# Refining an antibody against elongation factor 1-beta

The target was elongation factor 1-beta from Thermoprotei.

Target sequence (residues unprefixed below): MAKVLVSMKINPADENVDLDKLVQKIKEKLPKEYEVVKHEKTYVAFGLYALRLYVVMPEEFEGGTEQIEKFLTDMPEIASIDIDYVSRTEAFG

Starting antibody Fv (heavy chain H:, light chain L:, each numbered sequentially): VH: QVQLVQSGAEVKKPGSSVKVSCKASGGTSDVNPVHWVRQAPGQGLEYLGYILPLFDKTNYNEKFKGRVTITADKSTSTAYMELSSLRSEDTAVYYCARDQNDYESGSLYYWGQGTMVTVSS VL: DVVMTQSPLSLPVTLGQPASISCRSSQSLLGGKGNNYLYWFQQRPGQSPRRLIYKASNRDSGVPDRFSGSGSGTDFTLKISRVEAEDVGVYYCMQDFQLPYTFGQGTKLEIK

Here is the predicted structure of the unmutated complex.
């Protein structure tokens, strides 16, 4: 059964947010249907970074991208997220 | 809009290898798989496998018994399909295809123009 | 592998008349959310395949509304309500329910 790979940019609430700790907190608290498969820091400007997160979920999972969007935007460390790529894949299943 | 442009036609001898390229433009991403499909003259479509470029993960149709290798060069947005130990029955048009950036729309929406590979002695 | 069987394999049609193509899978393509992982492609002479229908019944953008897909589970149908000259070509069903993805044999549509 295929998975859905979601690529998103996470903008931290401010420059004091530790992006490495944020990733760990996301991995620990993310609903079980989601799995973080890769992350990286993305340069924004003038030494400021955002977090790029790659998450997989089951293709037929009812929570979809909307549930993870809500989960992340409810976190005080996160100002906003942008989902920019969504892809069906057999690679993680 | 996404475009997939493939390398030109090739004529090969049995026992050799061929490597076909597929360059993407217009909004594709390393998180979208690249699929390969072939079509022998006058015949139907046959799936070869895929690569997910960001993770370098592949899956191959077992029918090809390890003769197919799919790779990607993320810096040039180009995927490659290599078929080794060529036989005359490998004569076909080889296509690359990709999904839309919408997981609900399913597979194989964008198609390259095809690459004719002729295997003859 | 999932075997996809089309009928008819050859379909001569009078211009302006309806056409119907059947596709049967060797196992159900129906997922847990009610999606059928069945697709229809058109291949005009000398061209690459073009996807017409995704998930059994959804037309892709730019596909004329004379094309419709229906069916569920193992039995699927592509209908063309009124065949036009540009519809000449070969039509394939395909499943992406599991790897390897597999296609039907193709149905060659011709104007008689």
């Amino acid at each position: 059964m295929a998975k859905v790979l979601v690529s998103m940019k996470i903008n931290p609430a401010d420059e004091n947010v530790d992006l490495d700790k944020l990733v760990q907190k996301i991995k620990e608290k993310l609903p079980k249907e989601y799995e973080v498969v890769k992350h990286e820091k993305t340069y924004v400007a003038f030494g400021l970074y955002a977090l790029r997160l790659y998450v997989v979920m089951p293709e037929e999972f009812e929570g979809g991208t909307e549930q993870i969007e809500k989960f992340l935007t409810d976190m005080p460390e996160i100002a906003s997220i942008d989902i920019d790529y969504v892809s069906r894949t057999e690679a993680f299943g | 809009q996404v475009q997939l442009v493939q390398s030109g036609a090739e004529v090969k001898k049995p026992g050799s290898s061929v490597k076909v390229s597929c360059k993407a433009s217009g909004g594709t991403s390393d998180v979208n798989p690249v699929h390969w499909v072939r079509q022998a003259p006058g015949q139907g479509l046959e799936y070869l496998g895929y690569i997910l470029p960001l993770f370098d993960k592949t899956n191959y149709n077992e029918k090809f018994k390890g003769r197919v290798t799919i790779t990607a060069d993320k810096s040039t947005s180009t995927a490659y399909m290599e078929l080794s130990s060529l036989r005359s029955e490998d004569t076909a048009v080889y296509y690359c295809a990709r999904d839309q950036n919408d997981y609900e729309s399913g597979s194989l929406y964008y198609w390259g123009q095809g690459t004719m590979v002729t295997v003859s002695s | 592998d999932v075997v996809m069987t089309q009928s008819p394999l050859s379909l001569p049609v009078t211009l302006g008349q309806p056409a119907s193509i059947s596709c049967r899978s060797s196992q159900s393509l129906l997922g847990g959310k009610g999606n059928n992982y069945l697709y229809w492609f058109q291949q005009r002479p000398g061209q690459s395949p073009r996807r017409l229908i995704y998930k059994a019944s959804n037309r892709d953008s730019g596909v004329p509304d004379r094309f419709s897909g229906s069916g569920s589970g193992t039995d699927f149908t592509l209908k063309i309500s009124r065949v036009e000259a540009e519809d000449v070509g070969v039509y394939y069903c395909m499943q992406d329910f599991q790897l390897p993805y597999t296609f039907g044999q193709g149905t060659k549509l011709e104007i008689k």

Every structure and every verdict on binding here came from prediction, not measurement.

## Trial 1: H:Val34Ile

The first replacement, H:Val34Ile in CDR-H1, was predicted to be harmless. Neither side chain made lasting contact with the target, so the extra carbon probably had little to work with. The parent, meaning the best design so far, remained the starting antibody.

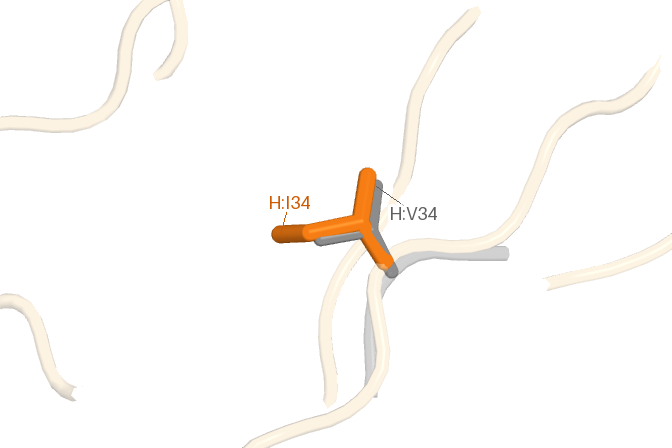
H:Val34Ile is shown with the old side chain gray and the new one orange; target residues, blue in close-ups, are too distant to appear here. Each close-up shows one of several predicted models, with close polar atoms joined by dashes; some don't hold up in repeat predictions, and the text doesn't count them.

## Trial 2: H:Asp99Asn/H:Asn101Met

H:Asp99Asn/H:Asn101Met, both in CDR-H3, was predicted to boost binding greatly. H:Asp99 had only grazed the target's Arg88, whereas asparagine hydrogen-bonded to its backbone. An amide can donate a hydrogen bond, which a charged carboxylate cannot.

H:Met101 still rested against Tyr85 but gave up hydrogen bonds to the backbone of Asp84 and Val86. Next door, H:Asp102 gained a main-chain bond with Val86. Neither replacement could take the credit alone, and both went into the new parent.

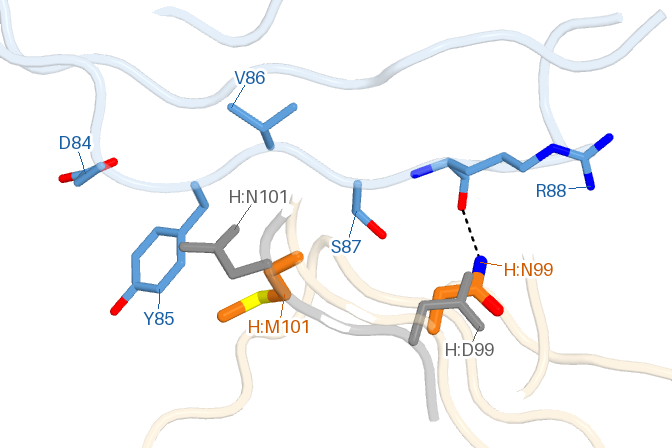
H:Asp99Asn/H:Asn101Met is shown beside the target stretch from Asp84 to Arg88.

## Trial 3: H:Thr28Ser

With H:Thr28Ser in CDR-H1, predicted affinity was essentially unchanged. Neither residue engaged the target consistently, so the missing methyl group apparently mattered little. The parent stayed.

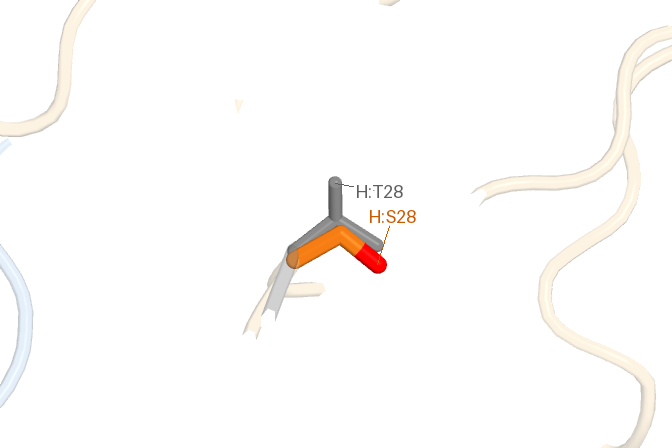
H:Thr28Ser is shown with no target residue near enough to draw.

## Trial 4: L:Lys33His/L:Tyr101Lys

The pair L:Lys33His/L:Tyr101Lys was predicted to diminish binding. In CDR-L1, histidine still touched Glu60, but its backbone no longer bonded to it. In CDR-L3, tyrosine had hydrogen-bonded to Arg88 and Glu90, while the flexible lysine found no regular partner. The antibody also shifted on the target, making blame hard to assign, and the pair was dropped.

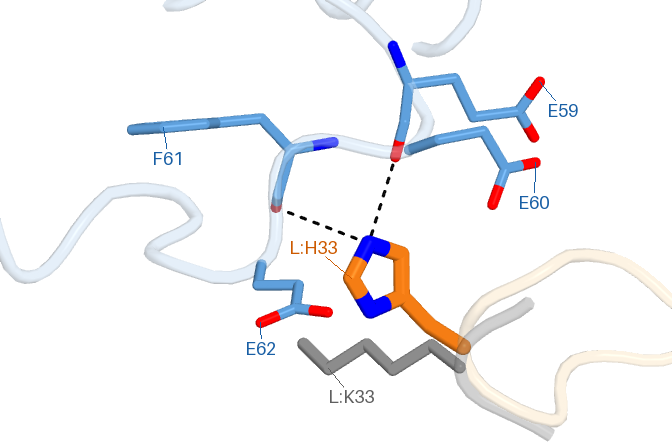
L:Lys33His is shown near target residues Glu59 to Glu62, with the parent superimposed on the new pose.

## Trial 5: H:Phe55Arg/L:Tyr37Phe

H:Phe55Arg/L:Tyr37Phe was predicted to be very harmful and was discarded. The variant could not be placed reliably, so only the old contacts offered clues. H:Phe55 in CDR-H2 had nestled against Val37, Lys38 and Phe92, a largely nonpolar patch whose lysine might repel arginine. L:Tyr37 in CDR-L1 had hydrogen-bonded to Glu60, using the hydroxyl that phenylalanine lacks.

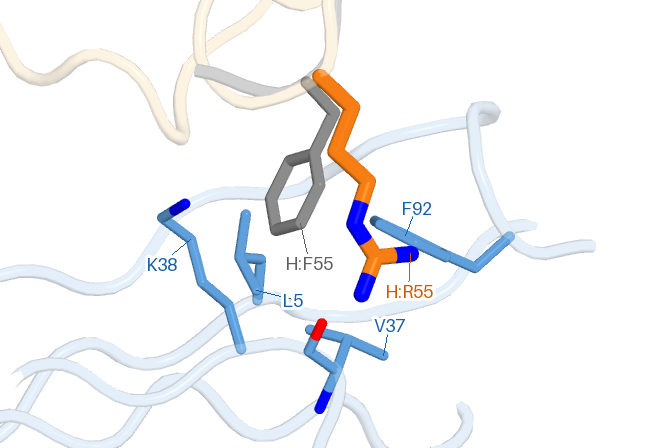
H:Phe55Arg is overlaid on the parent's pose, beside target Leu5, Val37, Lys38 and Phe92.

## Trial 6: H:Leu54Val/H:Asn99Asp

After H:Leu54Val/H:Asn99Asp, predicted affinity was much lower. The shorter valine in CDR-H2 still met Tyr54, but traded packing against Lys38 for a hydrogen bond from its own backbone. Restoring H:Asp99 removed the bond to the Arg88 backbone. Together with trial 2, that suggested the amide mattered, although neither trial isolated it. The parent was kept.

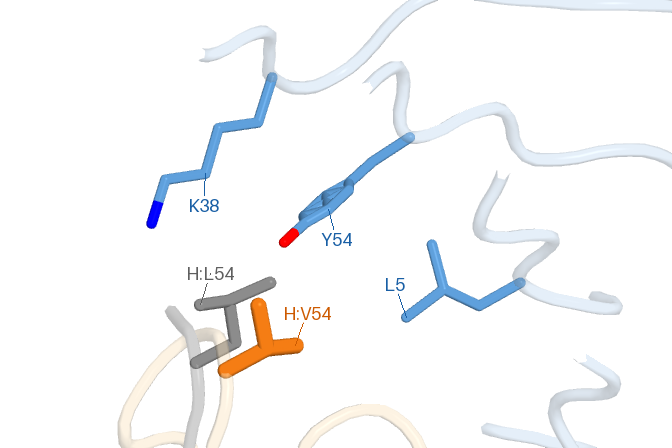
H:Leu54Val is shown with target Leu5, Lys38 and Tyr54.

## Trial 7: H:Val31Thr/H:Gly106Ala

H:Val31Thr/H:Gly106Ala was predicted to diminish binding sharply. H:Val31 in CDR-H1 had lain against Leu5, Tyr54 and Tyr85; threonine lost Tyr85, though its backbone bonded to Ser87. In CDR-H3, alanine merely brushed Arg88, as glycine had. Perhaps a hydroxyl suited the hydrophobic patch poorly, or perhaps the loop needed glycine's flexibility. Neither replacement was retained.

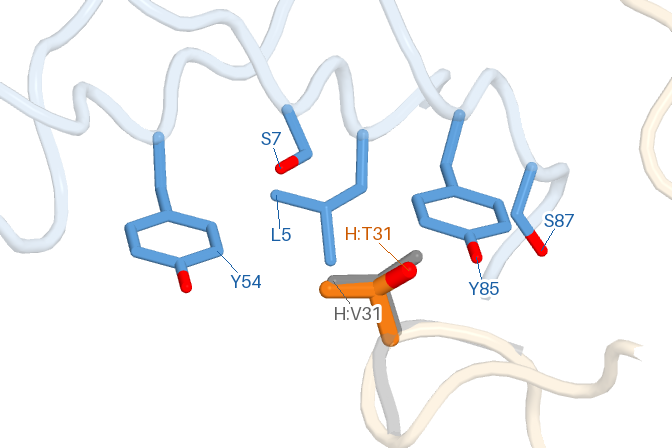
H:Val31Thr is shown among target Leu5, Ser7, Tyr54, Tyr85 and Ser87.

## Trial 8: H:Lys57Phe

On its own, H:Lys57Phe in CDR-H2 was predicted to be very harmful. Lysine had touched Ala91 and Phe92, while the ring reached only Ala91. The neighbors H:Tyr50 and H:Leu52 also lost their packing against Ala91, suggesting that the rigid, bulky ring disturbed the surrounding fit. The parent stood.

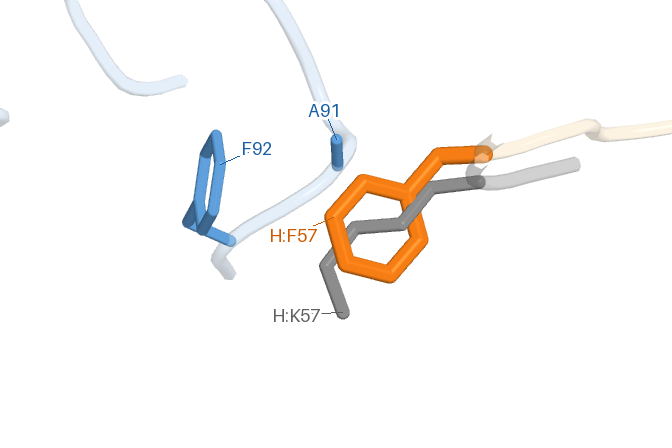
H:Lys57Phe is shown next to target Ala91 and Phe92.

## Trial 9: H:Pro33Asp

H:Pro33Asp in CDR-H1 was predicted to be helpful. Proline had only skimmed Ser87 and Arg88. Aspartate settled against Thr89 and hydrogen-bonded both to it and to the Glu90 backbone. A short acceptor plausibly satisfied polar groups that proline's ring could not, and this design became the parent.

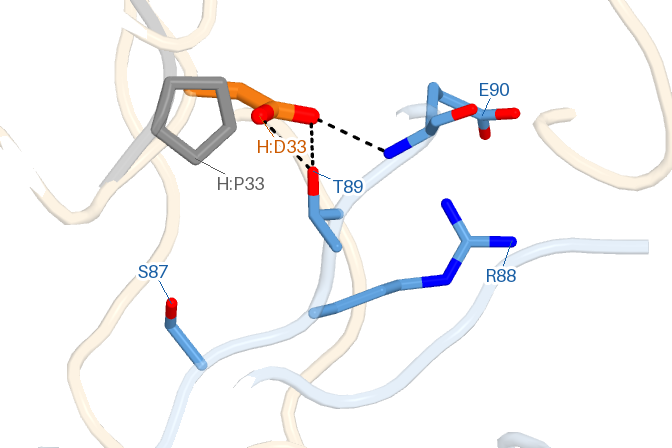
H:Pro33Asp is shown alongside target Ser87, Arg88, Thr89 and Glu90.

## Trial 10: H:Asn99Arg/L:Asn35Ser

With H:Asn99Arg/L:Asn35Ser, predicted affinity was far lower. Arginine preserved the bond to the Arg88 backbone but brought two positive charges together, a likely penalty. In CDR-L1, serine lost only asparagine's faint contact with Glu60. Both replacements were set aside.

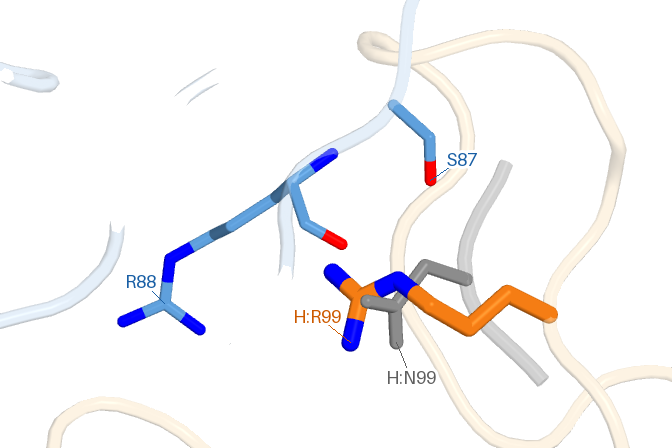
H:Asn99Arg is shown with target Ser87 and Arg88.

## Trial 11: H:Ser107Gln/L:Tyr101Arg

H:Ser107Gln/L:Tyr101Arg was predicted to diminish binding greatly. H:Ser107 in CDR-H3 had bonded to the side chain of Arg88, whereas glutamine bonded to its backbone. L:Arg101 formed a salt bridge with Glu90 but lost tyrosine's bond to Arg88. The new charge pair may not have repaid the looser hold on Arg88, or the loss of Thr89 by H:Asp33. The parent was unchanged.

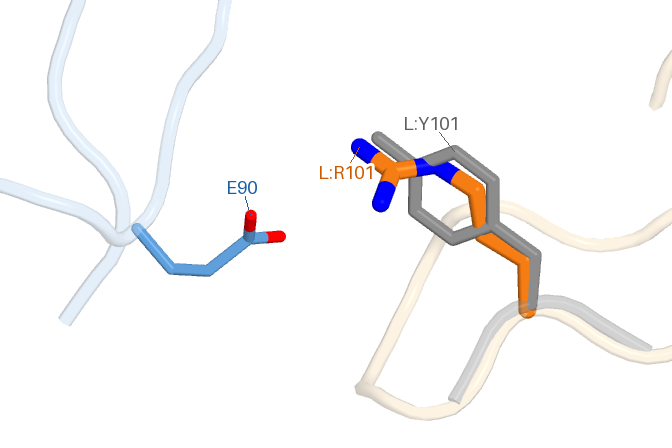
L:Tyr101Arg is shown near target Glu90, with the parent superimposed on the new pose.

## Trial 12: H:Asp33Glu/H:Leu54Val

H:Asp33Glu/H:Leu54Val was predicted to be harmful and went no further. Glutamate still hydrogen-bonded to Thr89, but lost the packing there and the bond to the Glu90 backbone. Valine again gave up packing against Lys38. Both replacements conserved chemistry, so side-chain length or shape seemed to matter at one site or both.

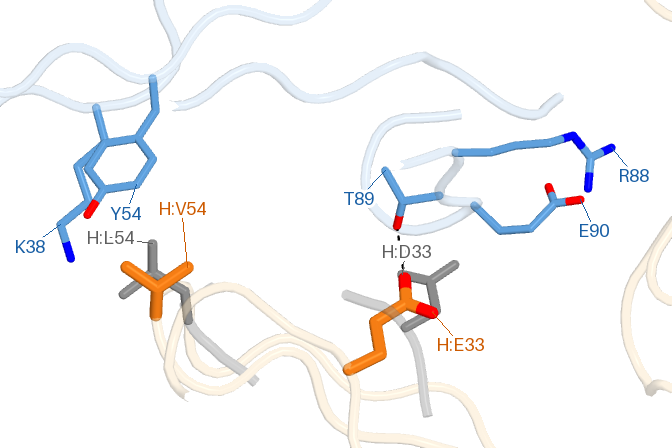
H:Asp33Glu/H:Leu54Val is shown with target Lys38, Tyr54, Arg88, Thr89 and Glu90.

## Trial 13: H:Asp33Trp/L:Tyr101Lys

For H:Asp33Trp/L:Tyr101Lys, predicted affinity was much lower. Tryptophan spread across Leu5, Tyr85, Ser87 and Thr89 but made none of aspartate's hydrogen bonds. Lysine again let go of Arg88 and Glu90, and the antibody moved on the target. Broader packing apparently could not replace those polar links, so the parent remained.

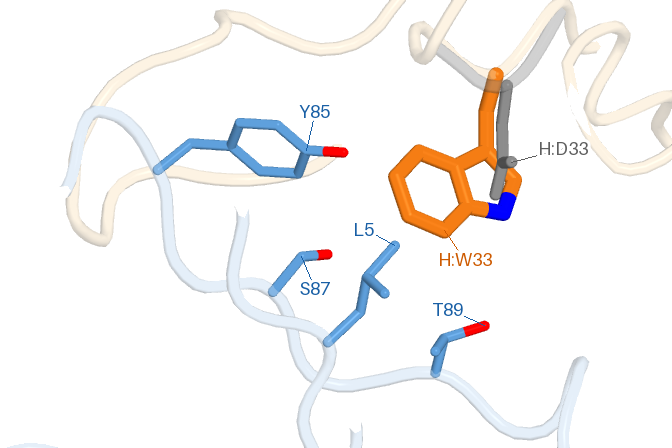
H:Asp33Trp is shown against target Leu5, Tyr85, Ser87 and Thr89, with the parent superimposed on the new pose.

## Trial 14: H:Phe55Met/L:Asp96Gln

H:Phe55Met/L:Asp96Gln was predicted to diminish binding. Methionine held on to Lys38 and Phe92 but lost the ring's contacts with Leu5, Val37 and Tyr54. In CDR-L3, glutamine reduced a salt bridge with Arg88 to a neutral hydrogen bond. Either loss could have been responsible, and the pair was dropped.

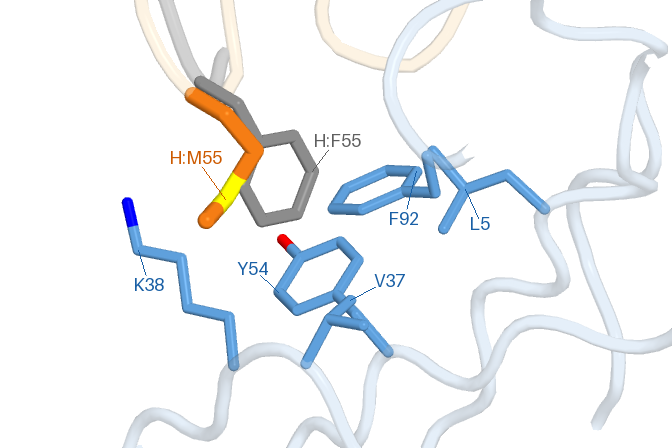
H:Phe55Met is shown among target Leu5, Val37, Lys38, Tyr54 and Phe92.

## Trial 15: H:Lys57Asn/H:Met101Asn

H:Lys57Asn/H:Met101Asn was predicted to boost binding and gave the new parent. H:Asn57 touched only Ala91, as phenylalanine had in trial 8, but this time H:Leu52 kept its packing there. H:Asn101, the original residue, recovered its bonds to the backbone of Asp84 and Val86 while staying against Tyr85. Those bonds offered a plausible explanation, though the replacements were not tested separately.

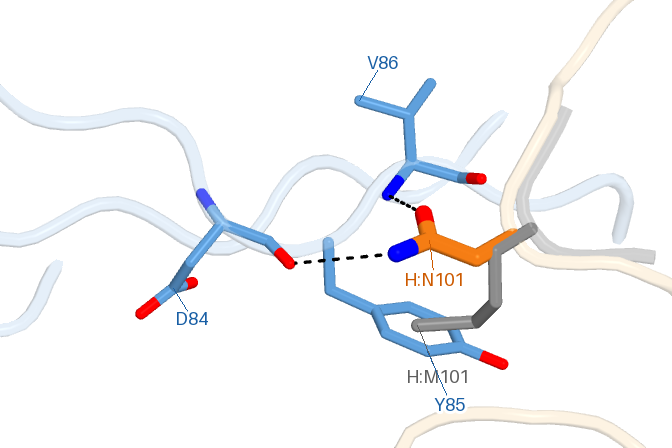
H:Met101Asn is shown beside target Asp84, Tyr85 and Val86.

## Trial 16: H:Gln100Thr/L:Gly32Ser

H:Gln100Thr/L:Gly32Ser was predicted to be harmless, with no clear gain. In CDR-H3, threonine lost the bond that glutamine's backbone had made to Ser87. In CDR-L1, serine kept glycine's backbone bond to Glu60 and added one through its hydroxyl. The changes may have offset each other, and the parent was retained.

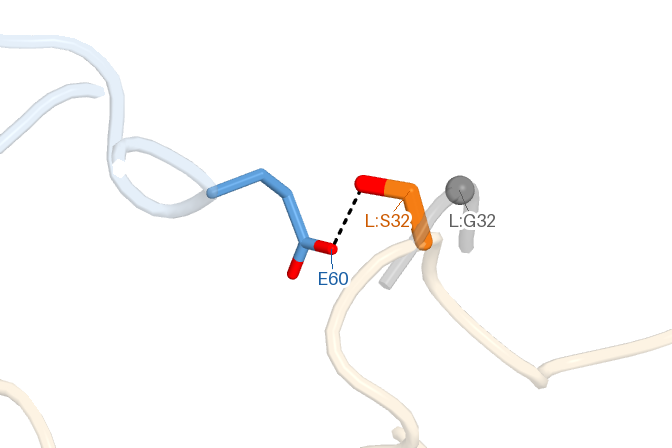
L:Gly32Ser is shown with target Glu60.

## The final design and what the target wanted

The best design came from trial 15 and differed from the start by H:Pro33Asp/H:Lys57Asn/H:Asp99Asn. Its interface was modelled with confidence, and its predicted affinity was far higher than the starting antibody's.

Final sequence: VH: QVQLVQSGAEVKKPGSSVKVSCKASGGTSDVNDVHWVRQAPGQGLEYLGYILPLFDNTNYNEKFKGRVTITADKSTSTAYMELSSLRSEDTAVYYCARNQNDYESGSLYYWGQGTMVTVSS VL: DVVMTQSPLSLPVTLGQPASISCRSSQSLLGGKGNNYLYWFQQRPGQSPRRLIYKASNRDSGVPDRFSGSGSGTDFTLKISRVEAEDVGVYYCMQDFQLPYTFGQGTKLEIK

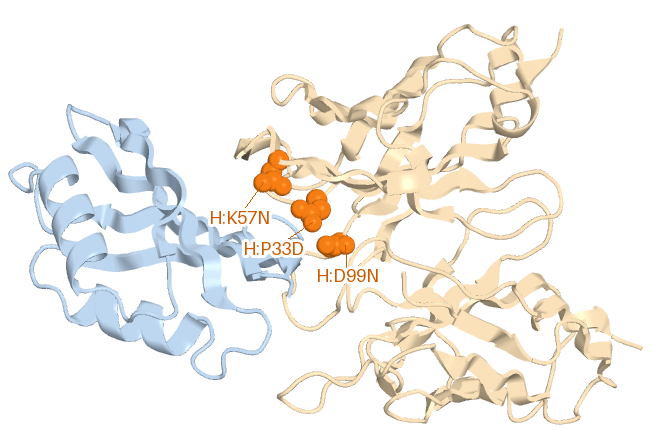
The whole final complex is shown with the target pale blue, the antibody pale orange and the side chains from H:Pro33Asp/H:Lys57Asn/H:Asp99Asn as orange spheres.

So what did the predictions favor? First, they favored short polar side chains along the target's Asp84 to Glu90 stretch, where backbone groups were available for hydrogen bonding: H:Asp33, H:Asn99 and H:Asn101. Of these, only H:Asp33 was tested alone.

Second, they favored keeping the polar partners of the target's charged residues. L:Asp96, L:Tyr101 and H:Ser107 held Arg88, with the tyrosine also reaching Glu90. L:Tyr37 and L:Lys33 met Glu60, and the untested L:Lys55 paired with Glu59.

Third, they favored hydrophobic cover over Leu5, Val37, Tyr54 and Phe92, supplied by H:Val31, H:Leu52, H:Leu54 and the aromatic H:Phe55.

The clearest thing to avoid was phenylalanine at H:57. Paired replacements also argued, less directly, against either charge at H:99, positive charge at L:101, longer side chains at H:33, and smaller or more polar residues over the hydrophobic patch.